The target is an AtuA-like ferredoxin-fold domain-containing protein.

Target sequence: MHPGRGVGARSGDKGSDANVGVWARSDHAYAALRGWLTTERFTQLLPETAGLDVERYELPNLRAVNFVVRGLLAGNLVDPQAKGLGERLRARIAESA

Starting minibinder sequence: QKKPILKFFFFNYKDIAEEFNDSEDLPVDEIDESDLKDTERLIRLVKKAKKVVESRGSDSEDAEDFLYMLDQLLKVLEKQ

Here is the predicted structure of the unmutated complex.
């Protein structure tokens, strides 16, 4: 079940790794988000992450799912591509509705 | 656990500081994993970040997302 067009998403860097967080605004939307946004779907929506080590964390008390993409930044501390990941993911989730 | 919550907090706080912190009220270099053990400090940091976003970001859709996430985090921290 799709989590709805109103989910938020932000991304950032930590050394060579990228972090992408996605959150819902209700318990119902979070249940949908948790079931819908698997690691497989994450890499399908963000193909630049495919083939990398992607860790997925559920944060139910924040109604959020966080992905850590190991090595995406290849030693860059600040990378515009990493900042754009969250924006692109949010847009692609909304378009999938 | 607490490590994913800390990472989630840190990225949002850092992102707010980079985007909205022209006033220099948000310390960025002082936050690390040890800060999760100091709940009252985290509460103060979240409240400061909210004020910065509210004062600077009222016209931004990103501000609403940040405020929502900061409010959820504050609720979790204040239940400790």
């Amino acid at each position: 079940m799709h989590p709805g067009r109103g989910v938020g998403a932000r991304s950032g860097d930590k050394g060579s790794d990228a972090n992408v967080g996605v959150w819902a605004r209700s318990d119902h939307a979070y249940a949908a988000l948790r079931g819908w946004l698997t690691t497989e779907r994450f890499t399908q929506l963000l193909p630049e992450t495919a083939g990398l080590d992607v860790e997925r964390y559920e944060l139910p008390n924040l109604r959020a799912v966080n992905f850590v993409v190991r090595g995406l930044l290849a030693g860059n501390l600040v990378d515009p591509q990493a900042k754009g990941l969250g924006e692109r993911l949010r847009a692609r989730i909304a378009e999938s509705a | 656990q607490k490590k994913p919550i800390l990472k989630f907090f840190f990225f949002n706080y850092k992102d707010i500081a980079e985007e909205f912190n022209d006033s220099e009220d948000l310390p960025v270099d002082e936050i690390d994993e040890s800060d999760l053990k100091d709940t009252e400090r985290l509460i103060r940091l979240v409240k400061k970040a909210k004020k910065v976003v509210e004062s600077r970001g009222s016209d931004s859709e990103d501000a609403e997302d940040f405020l929502y996430m900061l409010d959820q985090l504050l609720k979790v921290l204040e239940k400790q």

All structures and binding outcomes here are computed predictions, not measurements.

Bearing I5L and E19V, the binder is predicted to bind with about the same strength. Both changes sit in its first helix. L5 rests against target L62, which the isoleucine only grazes, while V19 gives up a salt bridge to target R10. The two effects may cancel, or both may be small. The starting sequence remains the working design.

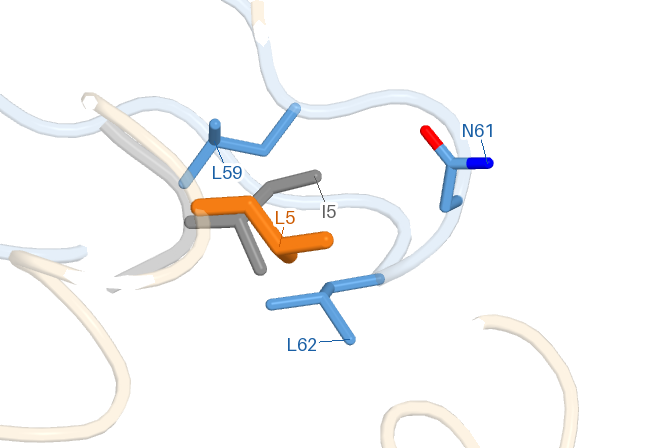
I5L beside target L59, N61 and L62, with the old side chain gray, the new one orange and target residues blue. Dashes in these pictures mark polar contacts in a single prediction; only those that persist from model to model count as bonds in the text.

Against the target, I5L, K7R, F11M and E18K make for a worse binder in the prediction. This mutant cannot be placed reliably, so its new contacts are unknown. It replaces a ring lying on target G12 and N19 and reverses a charge paired with target K83, but no single change can be blamed. None is kept.

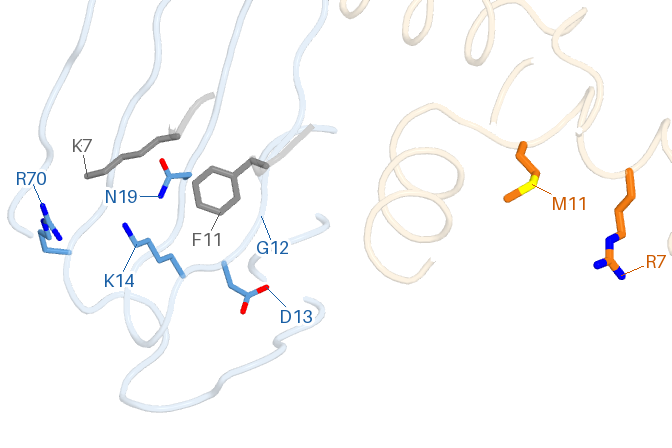
F11M and K7R overlaid on the earlier pose, near target G12, D13, K14, N19 and R70.

Following E18R and Y68A, the modelled complex is about equally stable. Binder position 18 loses its salt bridge to target K83. In helix 4, removing Y68 costs packing on target W23 and R25 and hydrogen bonds to target A24 and R63. However, the binder shifts, bringing its N12 to target S11 and G12 and its I31 backbone to target K14, which may compensate. The working design stays as it is.

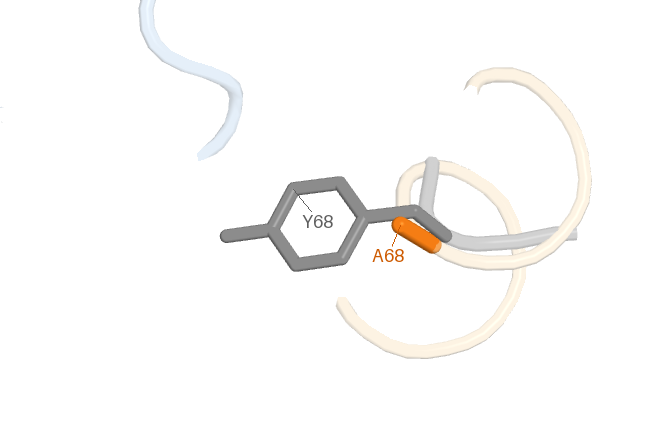
Y68A, with the earlier binder superimposed on the mutant's pose.

For E18D with F66Y, the predicted binding outlook is neutral. Binder Y66 still lies against target R10, and adds a hydrogen bond to it. The shorter D18 no longer holds target K83. One polar contact is traded for another, and neither change is carried forward.

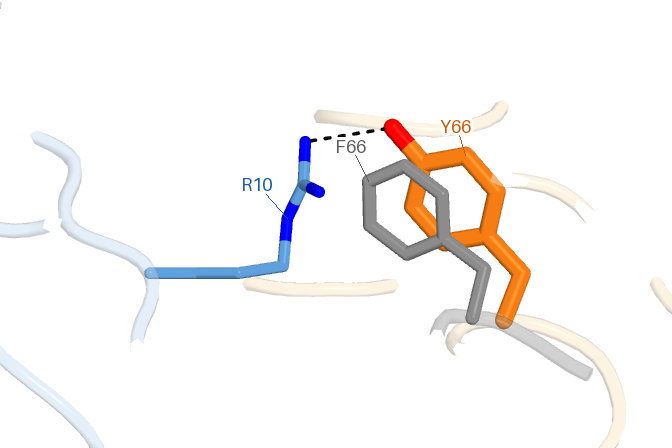
F66Y next to target R10.

With D65N and Q72N, the binder is expected to hold the target about as tightly as before. N65 loses the salt bridge to target R25, but stays on target W23 and forms hydrogen bonds with it and the target G6 backbone, perhaps a fair exchange. Either amide at binder position 72 only brushes target L62. This mutant is set aside.

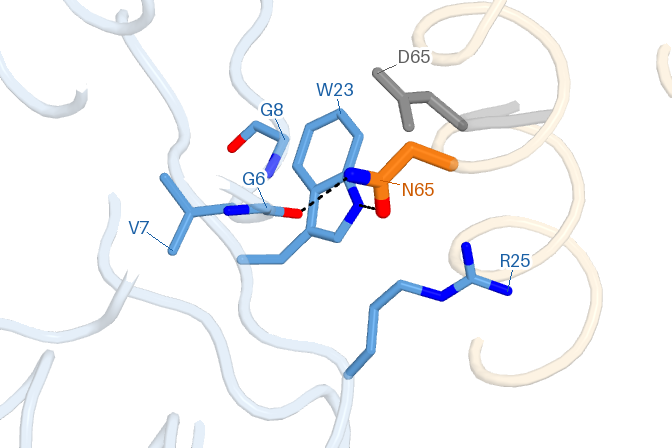
D65N among target G6, V7, G8, W23 and R25.

Together, D62F, F66Q, Y68E and V76S make for a poorer predicted binder, with no dependable pose. These helix 4 changes replace both residues there that touch target R10, the ring on target W23 and R25, and the valine on target N61. That may be too much to disturb at once, and all are dropped.

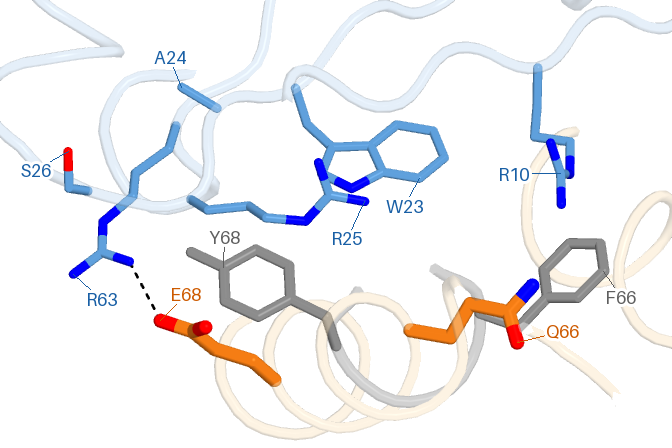
Y68E and F66Q with target R10, W23, A24, R25, S26 and R63.

After I5L, K7R, F66R and Q72R, the complex is computed to be more stable. L5 settles on target L62, and R7 reaches target N19. R72 goes from a glancing contact to hydrogen bonding with the target N61 backbone and lying along target R63, while R66 keeps the packing on target R10. Each new arginine is near a target arginine, so reach and packing plausibly outweigh repulsion, though the credit cannot be divided. This becomes the working design.

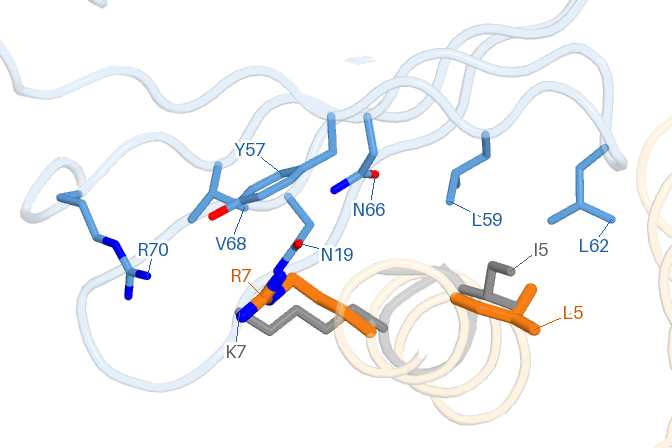
K7R and I5L with target N19, Y57, L59, L62, N66, V68 and R70.

The computed outlook for D15N with D38S is positive. Binder N15 rests against target R10 where the aspartate forms a salt bridge, and binder F8 picks up contact with target W23. Position 38 is in a binder loop and has no lasting target contact either way. The contacts do not clearly explain why shedding these two acids helps. Both changes are kept.

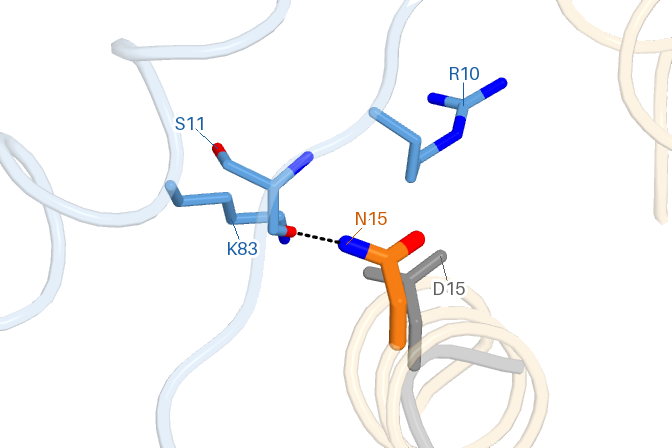
D15N near target R10, S11 and K83.

Carrying L5V and F11Q, the binder is predicted to bind less strongly. V5 still touches target L62. Binder F11 covers target R10, S11, G12 and N19, whereas Q11 keeps only the N19 packing and hydrogen bonds to target N66 and the target R10 backbone. Those bonds may not repay the lost nonpolar cover, since polar groups must shed water to form them. The mutant is discarded.

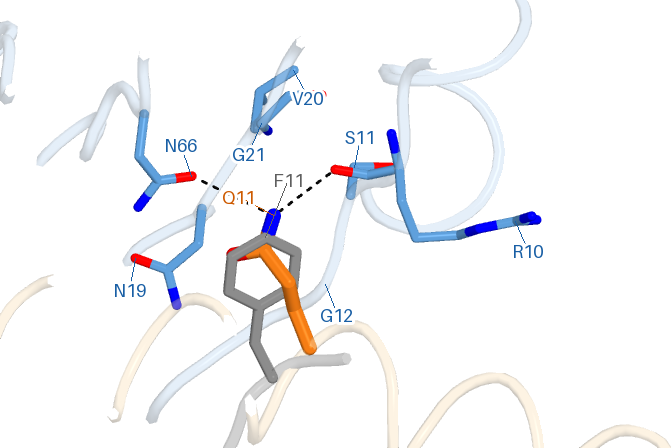
F11Q against target R10, S11, G12, N19 and N66.

N15T and D65I make for a much worse binder in the model. T15 hardly reaches target R10. I65 exchanges the salt bridge to target R25 for packing on target G8 and W23, and nearby binder Y68 loses its hold on target W23 and A24. Since the D65N mutant tolerates losing that bridge, the likelier trouble is the branched hydrophobe, the change at 15, or both. Neither is kept.

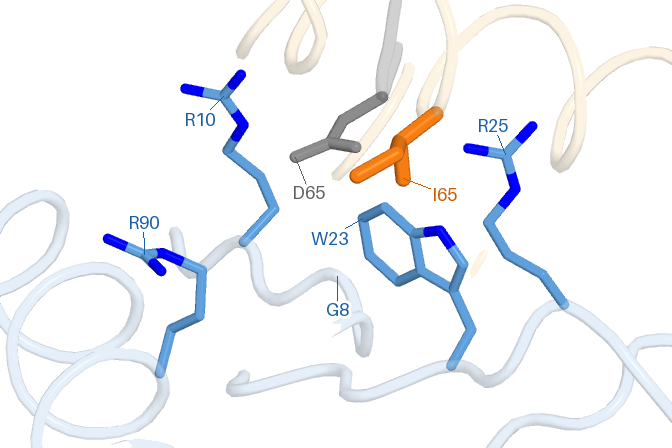
D65I among target G8, R10, W23, R25 and R90.

Following E61Q and R72H, the predicted complex is less stable. Binder position 61 only skims the target before and after. H72 preserves the hydrogen bond to the target N61 backbone but leans on target L62 instead of R63, and binder Y68 loses its bond to target A24. Arginine's length may fit this edge better, and the working design retains it.

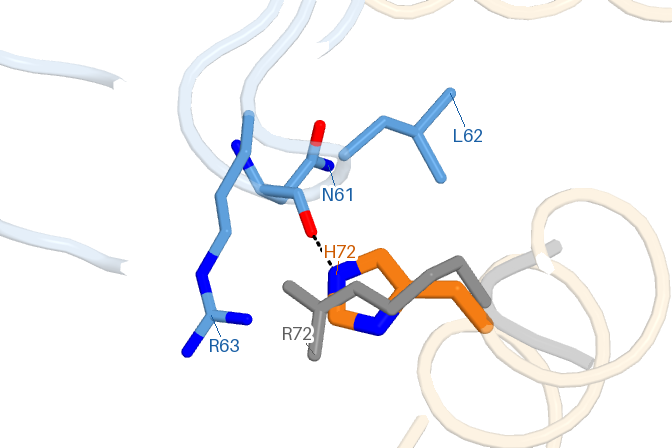
R72H beside target N61, L62 and R63.

For F11H with Y68F, the modelled outlook is strongly negative. H11 keeps the phenylalanine's neighbors and adds bonds to the backbone of target R10 and G12. F68 keeps its packing but, lacking a hydroxyl, loses the bonds to target A24 and R63. Binder F8 also leaves target W23. Given that the Y68A mutant is tolerated, albeit in a shifted pose, a polar ring at 11 is a reasonable suspect. Both changes are dropped.

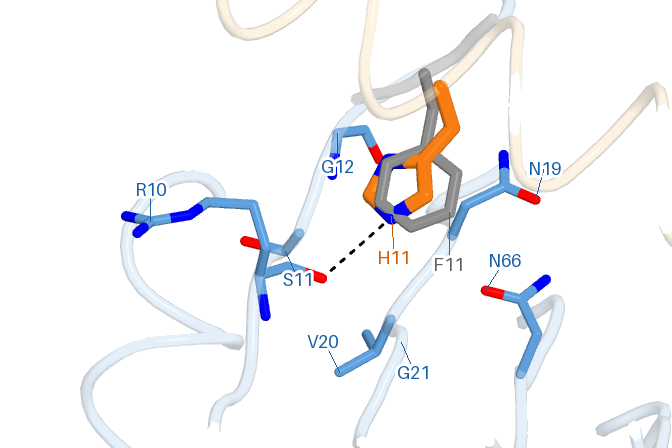
F11H with target R10, S11, G12, N19 and N66.

Bearing F11Y and E18V, the binder is expected to bind far less strongly. Y11 leaves target R10, S11 and G12 and lies on target K14 and N19, as though the hydroxyl does not fit the original spot. Binder F8, N15 and Y68 each lose a contact too. V18 removes an acid from beside target D13, but any relief appears to be swamped. The working design is unchanged.

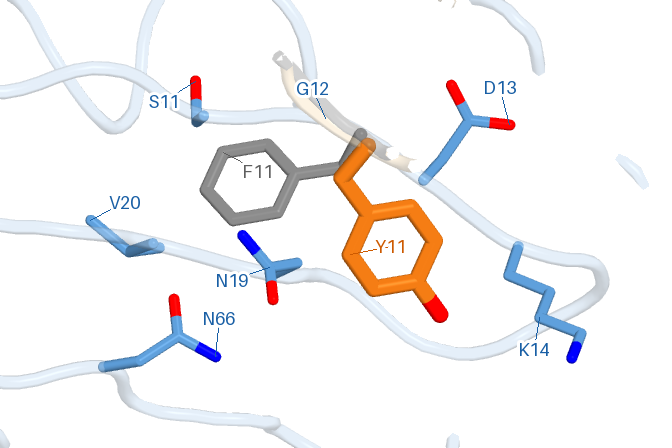
F11Y near target S11, G12, D13, K14 and N19.

Against the target, K14H and R66F make for a worse predicted binder. H14 loses the lysine's salt bridge to target D13. Restoring F66 keeps the packing on target R10 without the like charge, yet binder F8, N15 and V76 all lose contacts. Letting go of target D13 is a plausible cause, though it is not tested alone. Neither change stays.

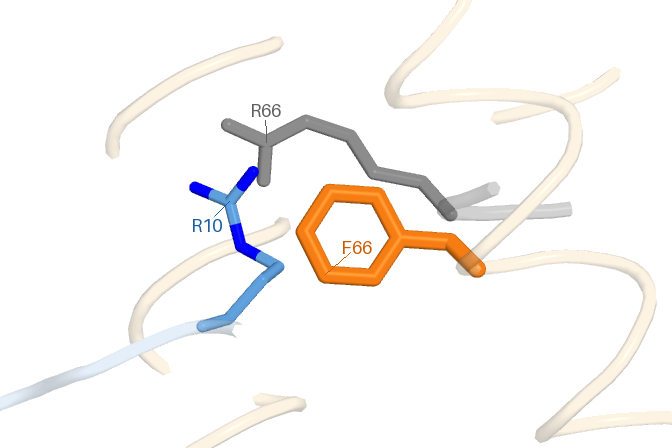
R66F alongside target R10.

With N12S and M69R, the complex is computed to be far less stable, and no trustworthy pose emerges. In the working design, binder N12 only grazes target R10 and W23, while M69 sits on that tryptophan. Putting a charge into this nonpolar contact is the more likely problem. The mutant is rejected.

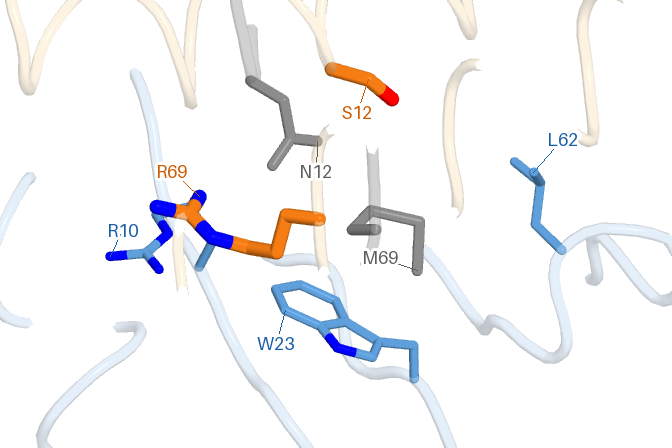
M69R and N12S overlaid on the earlier pose, with target R10, W23 and L62.

The predicted outlook for F11M with K14Q is favorable. M11 stays on target R10, S11 and N19, giving up G12, and binder F8 gains target G21. Q14 replaces the salt bridge to target D13 with a hydrogen bond to its backbone. A flexible nonpolar side chain may let helix 1 seat better, but F11M also appears in the unsuccessful mutant containing E18K, so context seems to matter. Both changes join the working design.

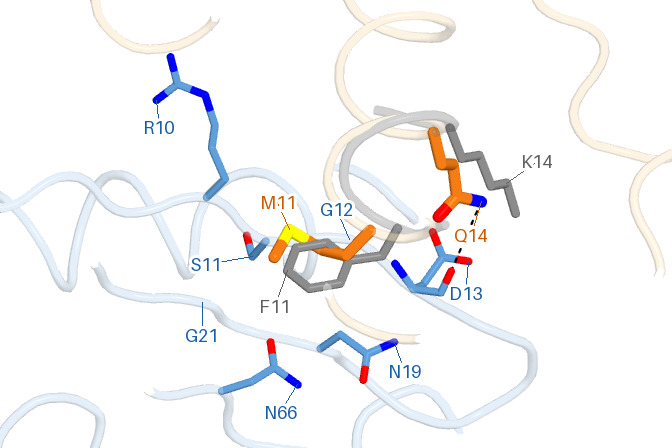
F11M and K14Q with target R10, S11, G12, D13, N19, G21 and N66.

Carrying Q14H and N15Y, the binder is predicted to bind much more weakly. Histidine at 14 again fails to hold target D13. Y15 lies on target R10 but loses the asparagine's bond to the target S11 backbone, and binder F8 comes off target G21. Amides seem better suited than rings to this stretch of target backbone, and they stay in place.

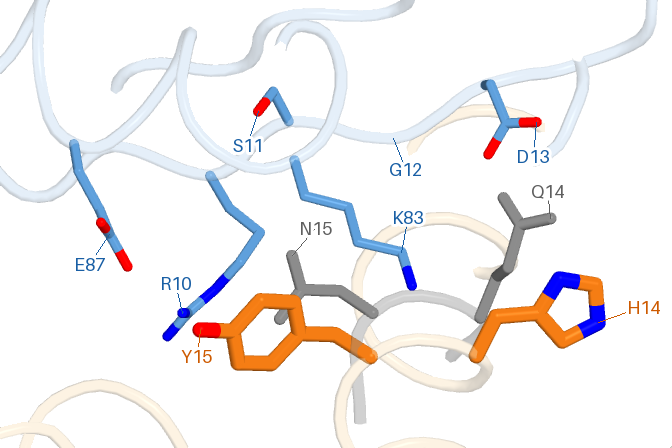
N15Y and Q14H near target R10, S11, G12, D13, K83 and E87.

F10R and E64D make for a better binder in the model. Binder F10 has no lasting target contact, but arginine there hydrogen bonds to the target D13 backbone and lies along target K14 despite the like charge. Binder L5 loses target L62, and position 64 only brushes target R25 with either acid. The new arginine contacts are the likelier explanation, and both changes are carried forward.

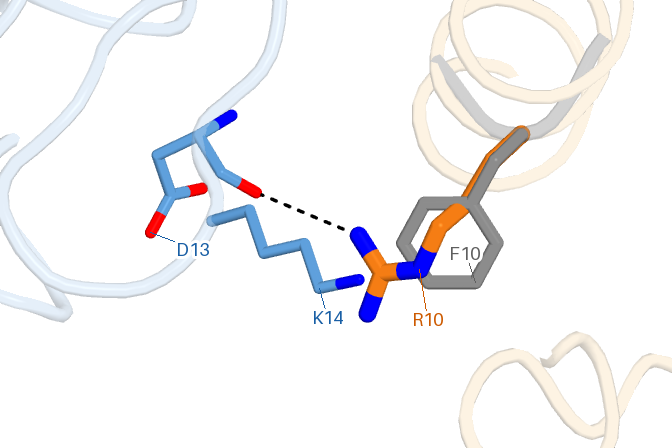
F10R beside target D13 and K14.

Following E19L and M69L, the modelled complex is far less stable, and the binder sits differently. Binder E19 has no steady partner, whereas L19 touches target G21 and bonds through its backbone to target R10. L69 still meets target W23. A new hydrophobic patch may favor a poorer arrangement, or leucine may fit less well than methionine at 69. Neither change is adopted.

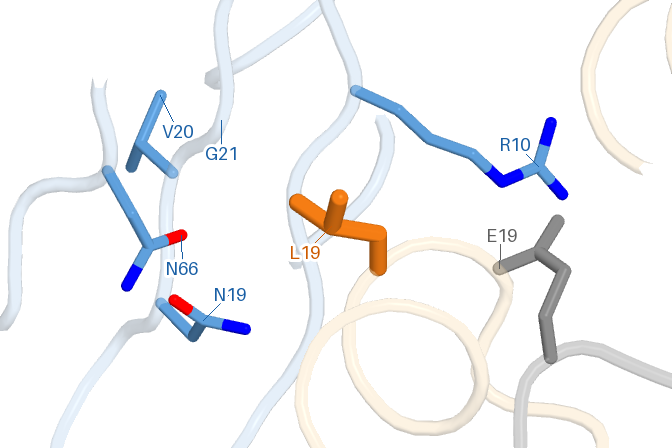
E19L, with the earlier binder superimposed on the mutant's pose, near target R10, N19, V20, G21 and N66.

The best design overall carries I5L, K7R, F10R, F11M, K14Q, D15N, D38S, E64D, F66R and Q72R. It is predicted to bind far better than the start, with a confidently modelled interface.

Final sequence: QKKPLLRFFRMNYQNIAEEFNDSEDLPVDEIDESDLKSTERLIRLVKKAKKVVESRGSDSEDADDRLYMLDRLLKVLEKQ

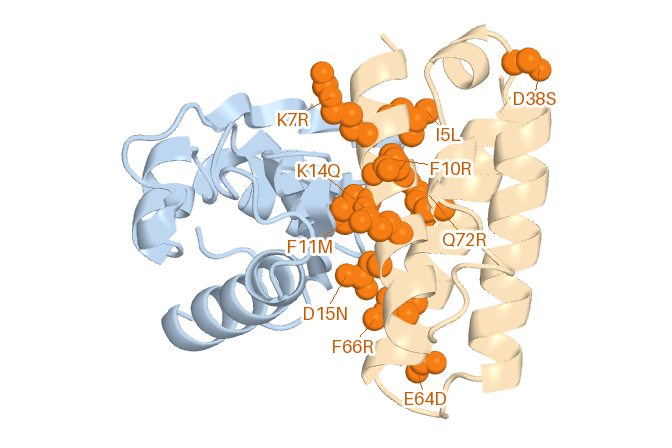
The whole final complex, with the target pale blue, the binder pale orange and side chains that differ from the start as orange spheres.

The predictions favor a binder whose helices 1 and 4 present a nonpolar center to target W23 and L62. Binder F8 touches both, M69 and Y68 lie on the tryptophan, and L73 and V76 on the leucine, with P4 on target Y57. Binder positions 4, 8 and 73 are never varied, so their importance is inferred from contacts alone. At binder position 11, the preference appears to be methionine or phenylalanine.

Around that center, the predictions favor side chains that hydrogen bond to the target's backbone: binder R10 and Q14 to target D13, binder N15 to target S11, and binder R72 to target N61. Binder D62 and D65 pair with target R10, and D65 also with target R25. Matching charges is not the whole story, though, since binder arginines at 7, 10, 66 and 72 all arrive in improved mutants despite positive neighbors.

The things to avoid are glutamine, histidine or tyrosine at binder position 11, histidine at 14 or 72, threonine or tyrosine at 15, leucine at 19, isoleucine at 65, arginine or leucine at 69, and replacing many helix 4 contacts at once. Every mutant combines changes, so each warning about a single position remains an inference.